# Side-chain substitutions in a minibinder against the sulfur reduction protein DsrE

The target is the bacterial sulfur reduction protein DsrE, and the sequence used here may represent one domain of it.

Target sequence: MNIEKVAFIVNETENCWQALRSAFGCMVDNLWCGVFFVGCNIEIHYSQLSEEEFREHLESFAVDFEAEIYTNVKADADKYDHVKYLSLEDMIPKIRTYQLIVPF

The binding site spans helices, strands and loops, and combines a largely hydrophobic surface with several charged side chains. A 94-residue minibinder is modelled against it.

Starting design: SAVEEIAEILEDSKEKALKGKVDVDEVFKGLKILVEVAKETDPEKAKKLEKKVNETEKEVKEAIKKSKEKIEVVKFVFVDNGGFKIPYQYYINQ

Backbone model:
């Protein structure tokens, strides 16, 4: 079975960075990745990562690797340039375009 | 509605899991997350769907167990590398 597109579903704020790192690892291996923050705030729970470094990683993820980053929390989409807002109703059809769902 | 869209993910996931195309535990954990969030906007429909998700998970696991020796189960698991998880795919032969 060939998996080419992976959707990461993040529902725990504590897992935000771990999920993004896992998605980065997948994209290095030529997988298409989408990260979907659902019902949680985007927060950095890793003391060695500054807000500026986090934003640089988001830019690399979205621009260099052309991955998708969505949240259903409007404030987070306003806060981070490469994080797009989708309501839950619009987000689920996007998740359906992916072959594998990975929960965090 | 989001609940109806999640119900379609459930049916698609059931089909893929029975064919060994997806990891049953991971996909149903993801479905449970989506249903839980949907309770915030449509609690009655989401609770009904949650019950169906749980029942479907049980049915799928029982069906796979019954046919385990006849299908190749493919898993996609995360490997913790330096405190981070990197997904990879592997095969379980029966």
């Amino acid at each position: 079975m060939n998996i080419e597109k992976v959707a990461f579903i993040v529902n725990e704020t504590e897992n935000c960075w771990q999920a993004l790192r896992s998605a980065f690892g997948c994209m290095v291996d030529n997988l298409w990745c989408g990260v979907f923050f659902v019902g949680c705030n985007i927060e950095i729970h890793y003391s060695q990562l500054s807000e500026e470094e986090f934003r640089e990683h988001l830019e690399s993820f979205a621009v260099d690797f052309e991955a998708e980053i969505y949240t259903n929390v409007k404030a987070d989409a306003d806060k981070y340039d490469h994080v797009k807002y989708l309501s839950l109703e619009d987000m689920i059809p996007k998740i359906r375009t992916y072959q594998l769902i990975v929960p965090f | 509605s989001a609940v109806e869209e999640i119900a379609e993910i459930l049916e698609d996931s059931k089909e893929k899991a029975l064919k060994g195309k997806v990891d049953v535990d991971e996909v149903f954990k993801g479905l449970k997350i989506l249903v839980e969030v949907a309770k915030e906007t449509d609690p009655e429909k989401a609770k009904k769907l949650e019950k169906k998700v749980n029942e479907t998970e049980k049915e799928v696991k029982e069906a796979i167990k019954k046919s385990k020796e006849k299908i190749e189960v493919v898993k996609f698991v995360f490997v913790d590398n330096g405190g981070f998880k990197i997904p990879y795919q592997y095969y379980i032969n029966q």

The binder's first helix lies along the target helix bearing L88, I92 and R96, and its second helix meets target I9, V38 and P103. Its strands cover the region around target R21, S22 and C26. Each variant is compared with the parent, meaning the best design up to that point. All structures and binding effects are computed estimates that only experiments could confirm.

## 1. G30V

G30V is predicted to impair binding. In the parent, G30 on the second helix only grazes target I9, I101 and P103. Valine might be expected to suit these nonpolar neighbours, but the variant cannot be placed reliably on the target, so contacts do not explain the result.

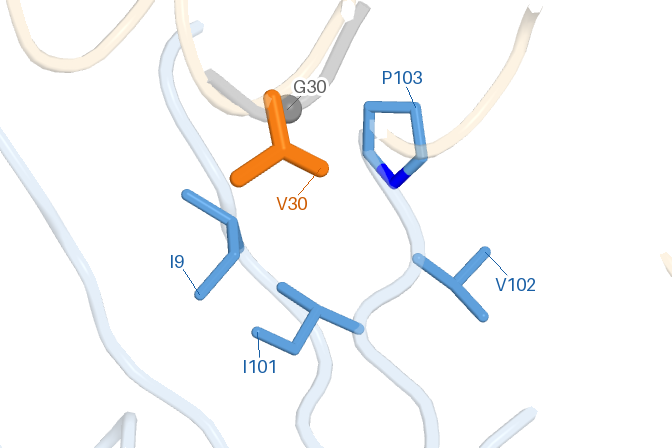
G30V beside target I9, I101 and P103, with the old side chain in gray, the new one in orange and target residues in blue. These views use one predicted model apiece and draw its polar contacts as dashes; the discussion ignores those that don't recur across predictions.

## 2. P87T

P87T scores far below the parent. P87, in the binder's second strand, rests against target C26, whereas the threonine variant has no dependable binding mode. The proline ring may supply both a nonpolar contact and a backbone constraint that threonine cannot reproduce.

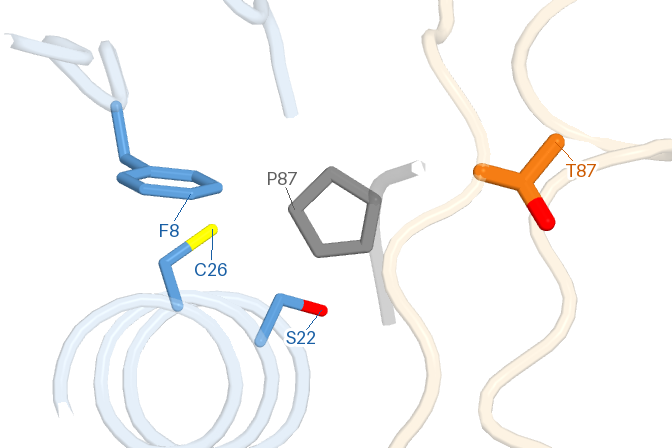
P87T with target F8, S22 and C26.

## 3. E11K, G30V and E40K

Together, E11K, G30V and E40K are predicted to improve binding. V30 now sits firmly against target I9, I101 and P103, and the salt bridge to target R96 passes from binder E5 to D12. Positions 11 and 40 make no lasting target contact before or after. Because G30V alone is unfavorable, one or both charge reversals appear to help indirectly. All three substitutions are carried forward.

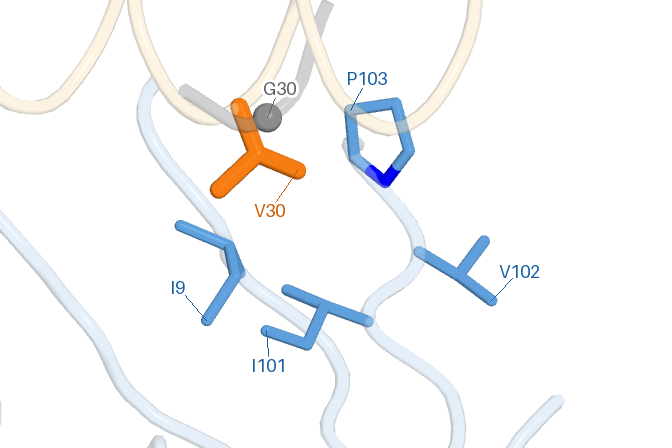
G30V among target I9, I101, V102 and P103.

## 4. I9V, K21M and L34Y

Predicted affinity is much lower with I9V, K21M and L34Y. In the parent, binder I9 contacts target I92 and R96, K21 brushes target M1, and L34 meets target V38. The variant's placement is uncertain. Valine may leave a gap and tyrosine may crowd the interface, but their effects cannot be separated.

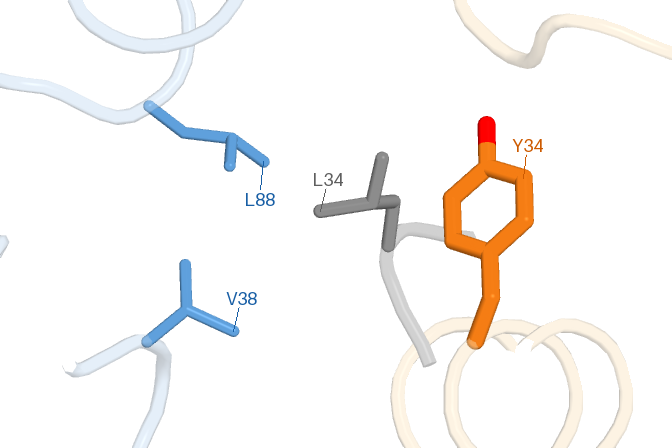
L34Y near target V38 and L88, with the variant superimposed on the parent's pose.

## 5. S1Y and V30H

S1Y and V30H are predicted to destabilize the complex strongly. The parent has a backbone hydrogen bond between S1 and target E89, and V30 lies against target I9, I101 and P103. No reliable arrangement emerges for the variant. Histidine may be too bulky for this patch, although S1Y could also contribute.

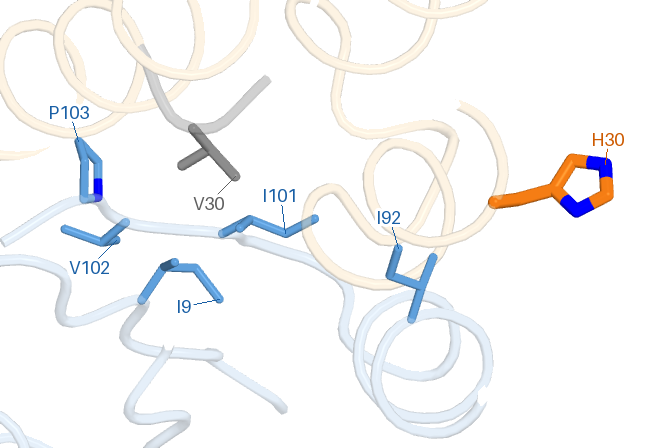
V30H overlaid on the parent's pose, with target I9, I92, I101 and P103.

## 6. V30G and Y91D

The predicted effect of V30G with Y91D is negative. Glycine loses touch with target I9 and scarcely reaches I101 and P103, while D91 gives up the tyrosine's contact with target M1. Both substitutions remove nonpolar surface, which plausibly outweighs gains elsewhere, such as binder V22 meeting target L100.

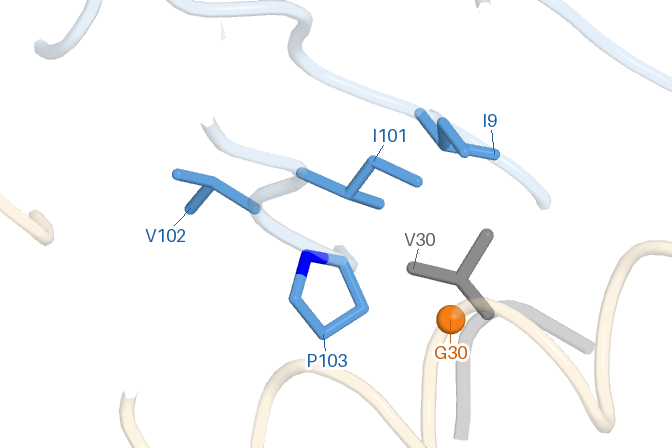
V30G beside target I9, I101 and P103.

## 7. L34I, N54D and F78L

The variant combining L34I, N54D and F78L scores far below the parent. Beforehand, L34 contacts target V38, F78 lies against target S22 and F104, and N54 has no persistent target partner. Afterwards, the binding mode is poorly defined. Altered branching at position 34 and loss of the aromatic ring at 78 are both possible causes.

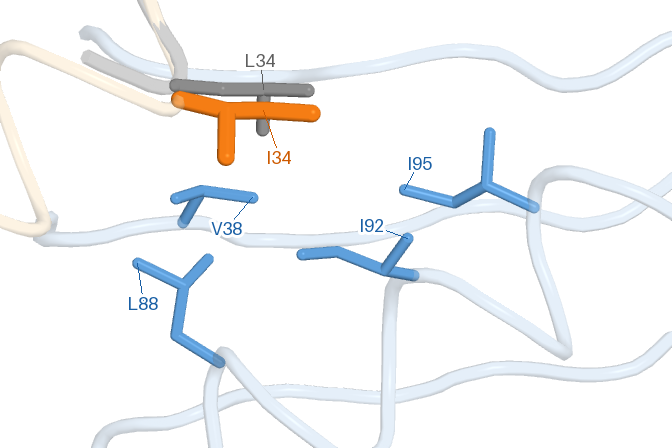
L34I with target V38, L88, I92 and I95.

## 8. D12G and F78Y

D12G and F78Y are predicted to impair binding severely. The parent's D12 forms a salt bridge with target R96, and its F78 meets target S22 and F104; the variant cannot be positioned with confidence. Glycine removes a charge and may loosen the helix, while tyrosine may force a hydroxyl into a snug site.

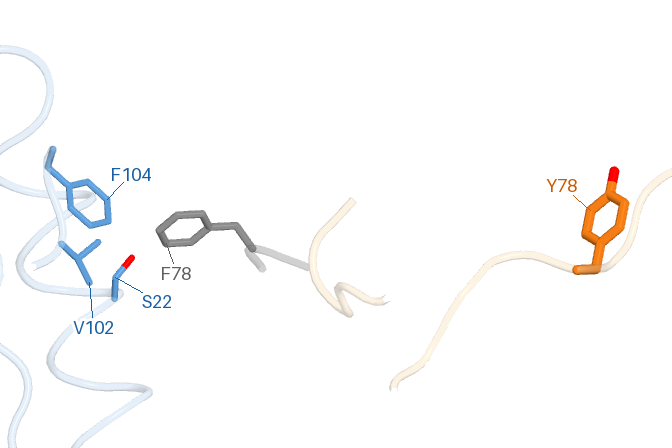
F78Y superimposed on the parent's pose, near target S22, V102 and F104.

## 9. V30S

V30S leaves predicted affinity essentially unchanged. Serine keeps the valine's contact with target I101 but not those with I9 and P103. Elsewhere, binder K16 gains a hydrogen bond to the backbone of target Q99 and V22 reaches target L100, which may compensate. The parent retains valine.

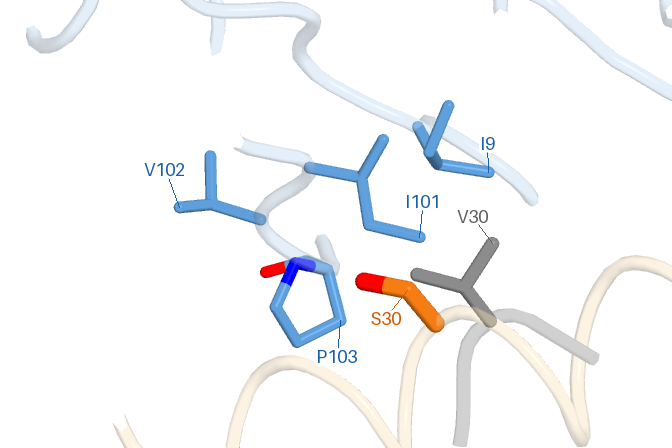
V30S next to target I9, I101 and P103.

## 10. E26Y, L34D and F84L

E26Y, L34D and F84L have a strongly negative predicted effect. The original residues contact target P103, V38 and R21, respectively, and the variant yields no trustworthy complex. Placing a charged aspartate in the hydrophobic surroundings of position 34 is a likely penalty, though it is not tested alone.

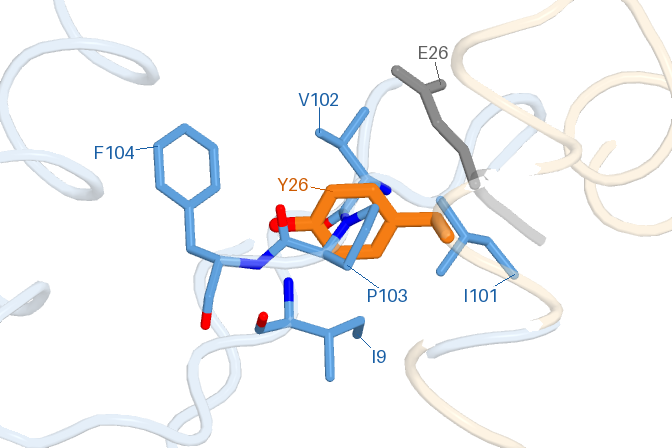
E26Y overlaid on the parent's pose, with target I9, I101, P103 and F104.

## 11. K21E and V37A

K21E and V37A are predicted to stabilize the complex. In a binder loop, E21 settles against target M1, which lysine only skims. On the second helix, A37 keeps the contact with target L88 but releases V38 and G39, and binder I33 now reaches target V38. A smaller residue may let the helix seat more comfortably, but either substitution could account for the gain. Both enter the parent.

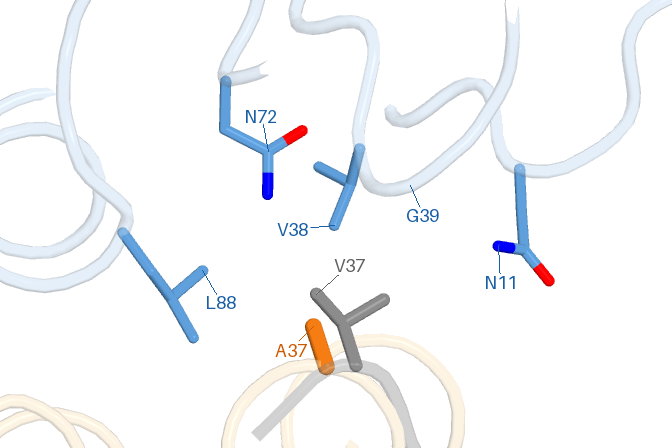
V37A among target N11, V38, G39 and L88.

## 12. G83Y

G83Y scores about level with the parent. The loop glycine makes a backbone hydrogen bond to target R21, whereas tyrosine has no consistent target contact. That bond therefore seems dispensable here, and the ring adds no evident benefit. G83 is kept.

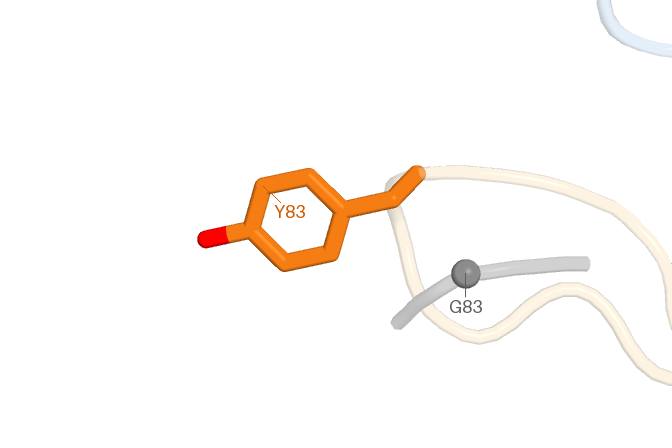
G83Y with the parent superimposed on the new pose and no target residue near enough to be drawn.

## 13. E26W

Predicted affinity is lower with E26W. Glutamate contacts target P103, and tryptophan extends this to L100 and V102. However, binder F76 loses target V6 and L31, and F78 loses target C26. The large ring appears to gain local contact at the expense of the binder's first strand.

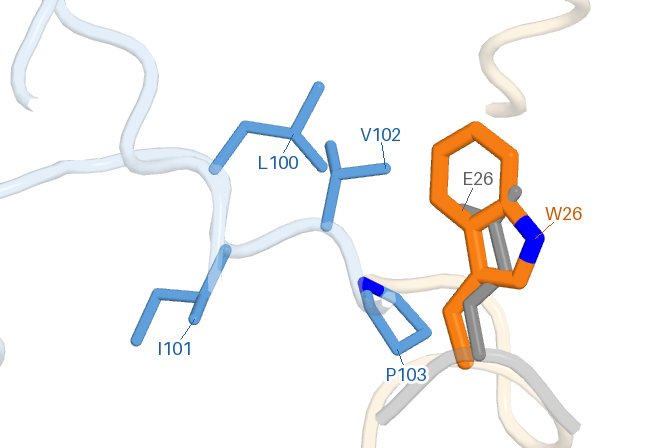
E26W beside target L100, I101, V102 and P103.

## 14. K29G

The predicted effect of K29G is neutral. Lysine leans on target P103, which glycine hardly reaches, but binder I33 picks up that contact. Although F76 and F78 also shed some of their target contacts, the lysine side chain seems inessential. The substitution is not adopted.

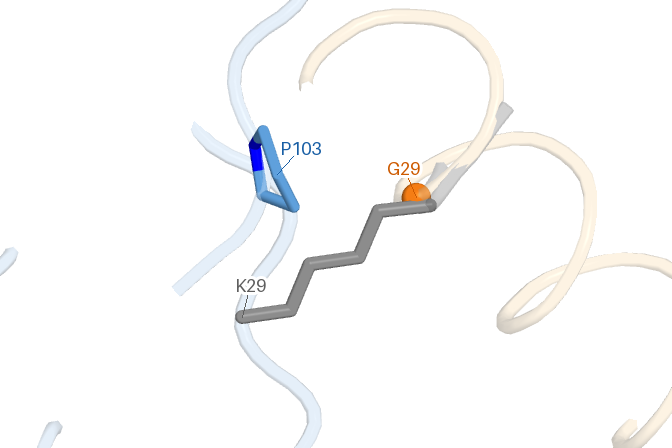
K29G next to target P103.

## 15. E26A and I33Y

E26A with I33Y scores below the parent. Alanine preserves the contact with target P103. Y33 still meets target N11 but exchanges I9 and V38 for P103 and F104. Isoleucine may fit this hydrophobic patch better than a bulky aromatic ring, although losing the glutamate could matter too.

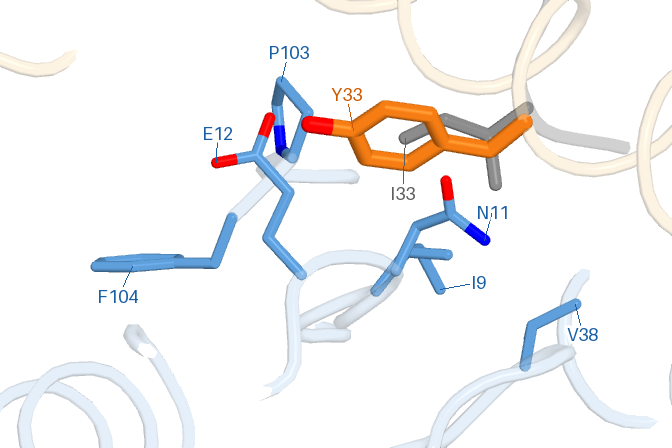
I33Y among target I9, N11, V38, P103 and F104.

## 16. E8S and G83K

E8S and G83K are predicted to destabilize the complex greatly. S8 hydrogen bonds to target R96 in place of the glutamate's packing contact, K83 loses the glycine's backbone hydrogen bond to target R21, and the binder shifts on the target. Since tyrosine is tolerated at 83 without that bond, repulsion between lysine and target R21 is a more plausible cause. A contribution from E8S remains possible.

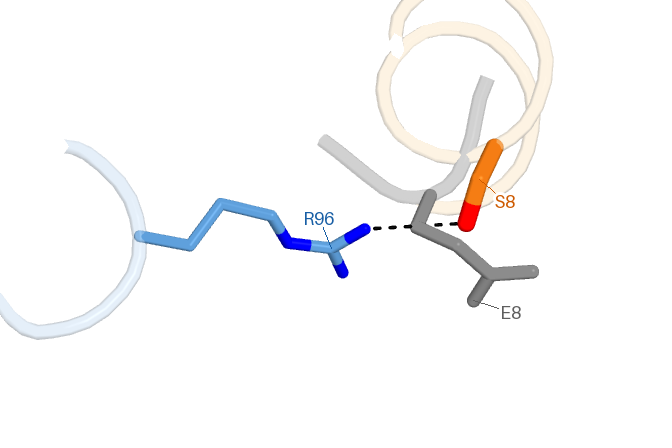
E8S beside target R96.

## 17. E8Y

E8Y makes little difference to predicted binding. Tyrosine lies against target R96 much as glutamate does, suggesting that this contact does not require a negative charge at position 8. The parent keeps E8.

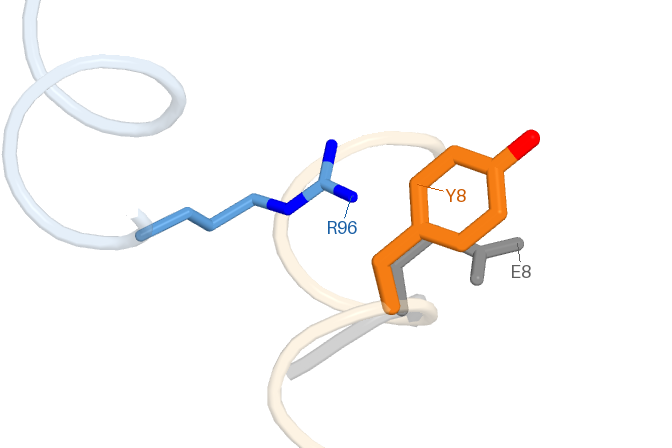
E8Y beside target R96.

## 18. I9F

Predicted affinity is higher with I9F. On the binder's first helix, phenylalanine retains the isoleucine's contacts with target I92 and R96 and also reaches I95 and I101. The ring probably fills hydrophobic space between the target's helix and strand. Binder S1 regains its backbone hydrogen bond to target E89, while E5 and E8 disengage from target R96. I9F is carried forward.

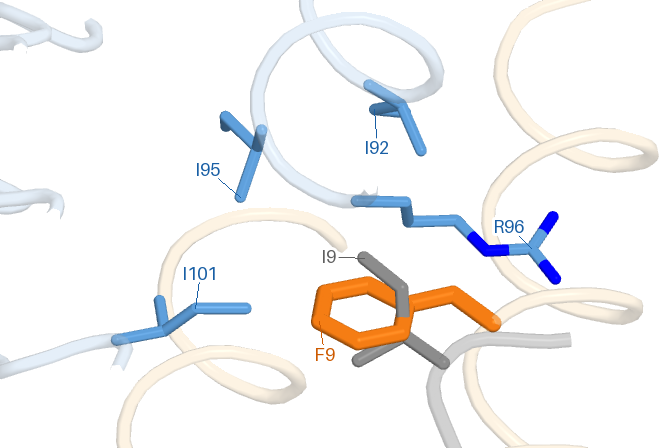
I9F with target I92, I95, R96 and I101.

## 19. E5D and F76W

The variant with E5D and F76W scores on a par with the parent. The shorter D5 keeps target I92 and P93 but no longer reaches E89. W76 contacts target I3, V6, C26, L31 and L100, just as phenylalanine does, so this pocket seems to admit a larger ring. Elsewhere, binder F9 loses target I92 and I95. Neither substitution is retained.

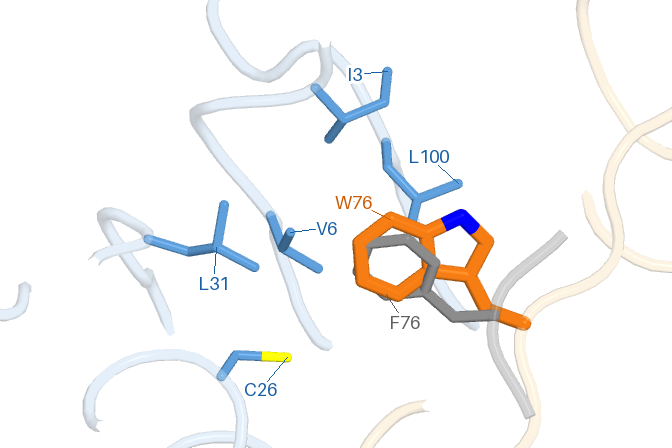
F76W among target I3, V6, C26, L31 and L100.

## The final design and the preferences of the site

The best design overall is variant 18, which scores far above the starting design and carries I9F, E11K, K21E, G30V, V37A and E40K.

Final design: SAVEEIAEFLKDSKEKALKGEVDVDEVFKVLKILVEAAKKTDPEKAKKLEKKVNETEKEVKEAIKKSKEKIEVVKFVFVDNGGFKIPYQYYINQ

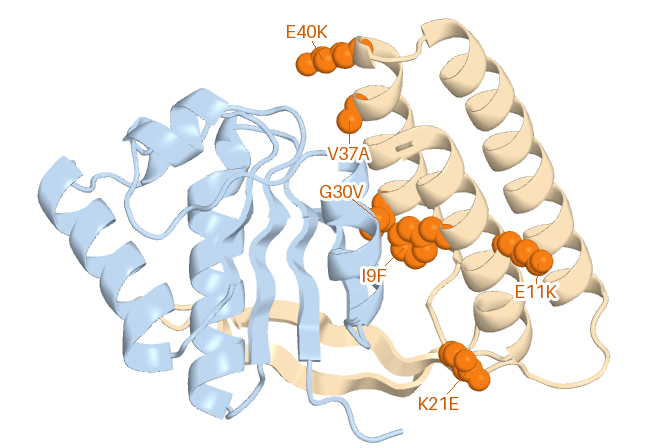
The whole final complex, with the target in pale blue, the binder in pale orange and side chains that differ from the start as orange spheres.

The predictions favor a closely fitted hydrophobic face on the binder's first two helices. Phenylalanine at position 9, reaching target I92, I95 and I101, is the only substitution predicted to improve binding on its own. On the second helix, the preferred set is aliphatic: V30, I33, L34 and A37 cover target I9, V38, L88 and P103. Position 30 depends on context, since valine is favored over the starting glycine only alongside E11K and E40K, and serine then does about as well. Likewise, the support for A37 is shared with E21.

On the strands, the predictions favor an aromatic residue at 76, phenylalanine at 78 and proline at 87, all gathered around target C26. The evidence is most direct for proline, as F78 is changed only in combinations. Polar contacts complete the modelled interface, with binder D80 forming a salt bridge to target R21 and K85 pairing with that residue's backbone, although neither position is varied. Binder positions 8, 29 and 83 each tolerate a substantial change.

The clearest substitutions to avoid are threonine at 87 and tryptophan at 26. With less certainty, because they occur alongside other changes, the predictions also disfavor histidine at 30, tyrosine at 33, the tested replacements of L34 and F78, and a positive charge at 83 near target R21. Added bulk appears useful where it fills nonpolar space while leaving the binder's strands seated on the target.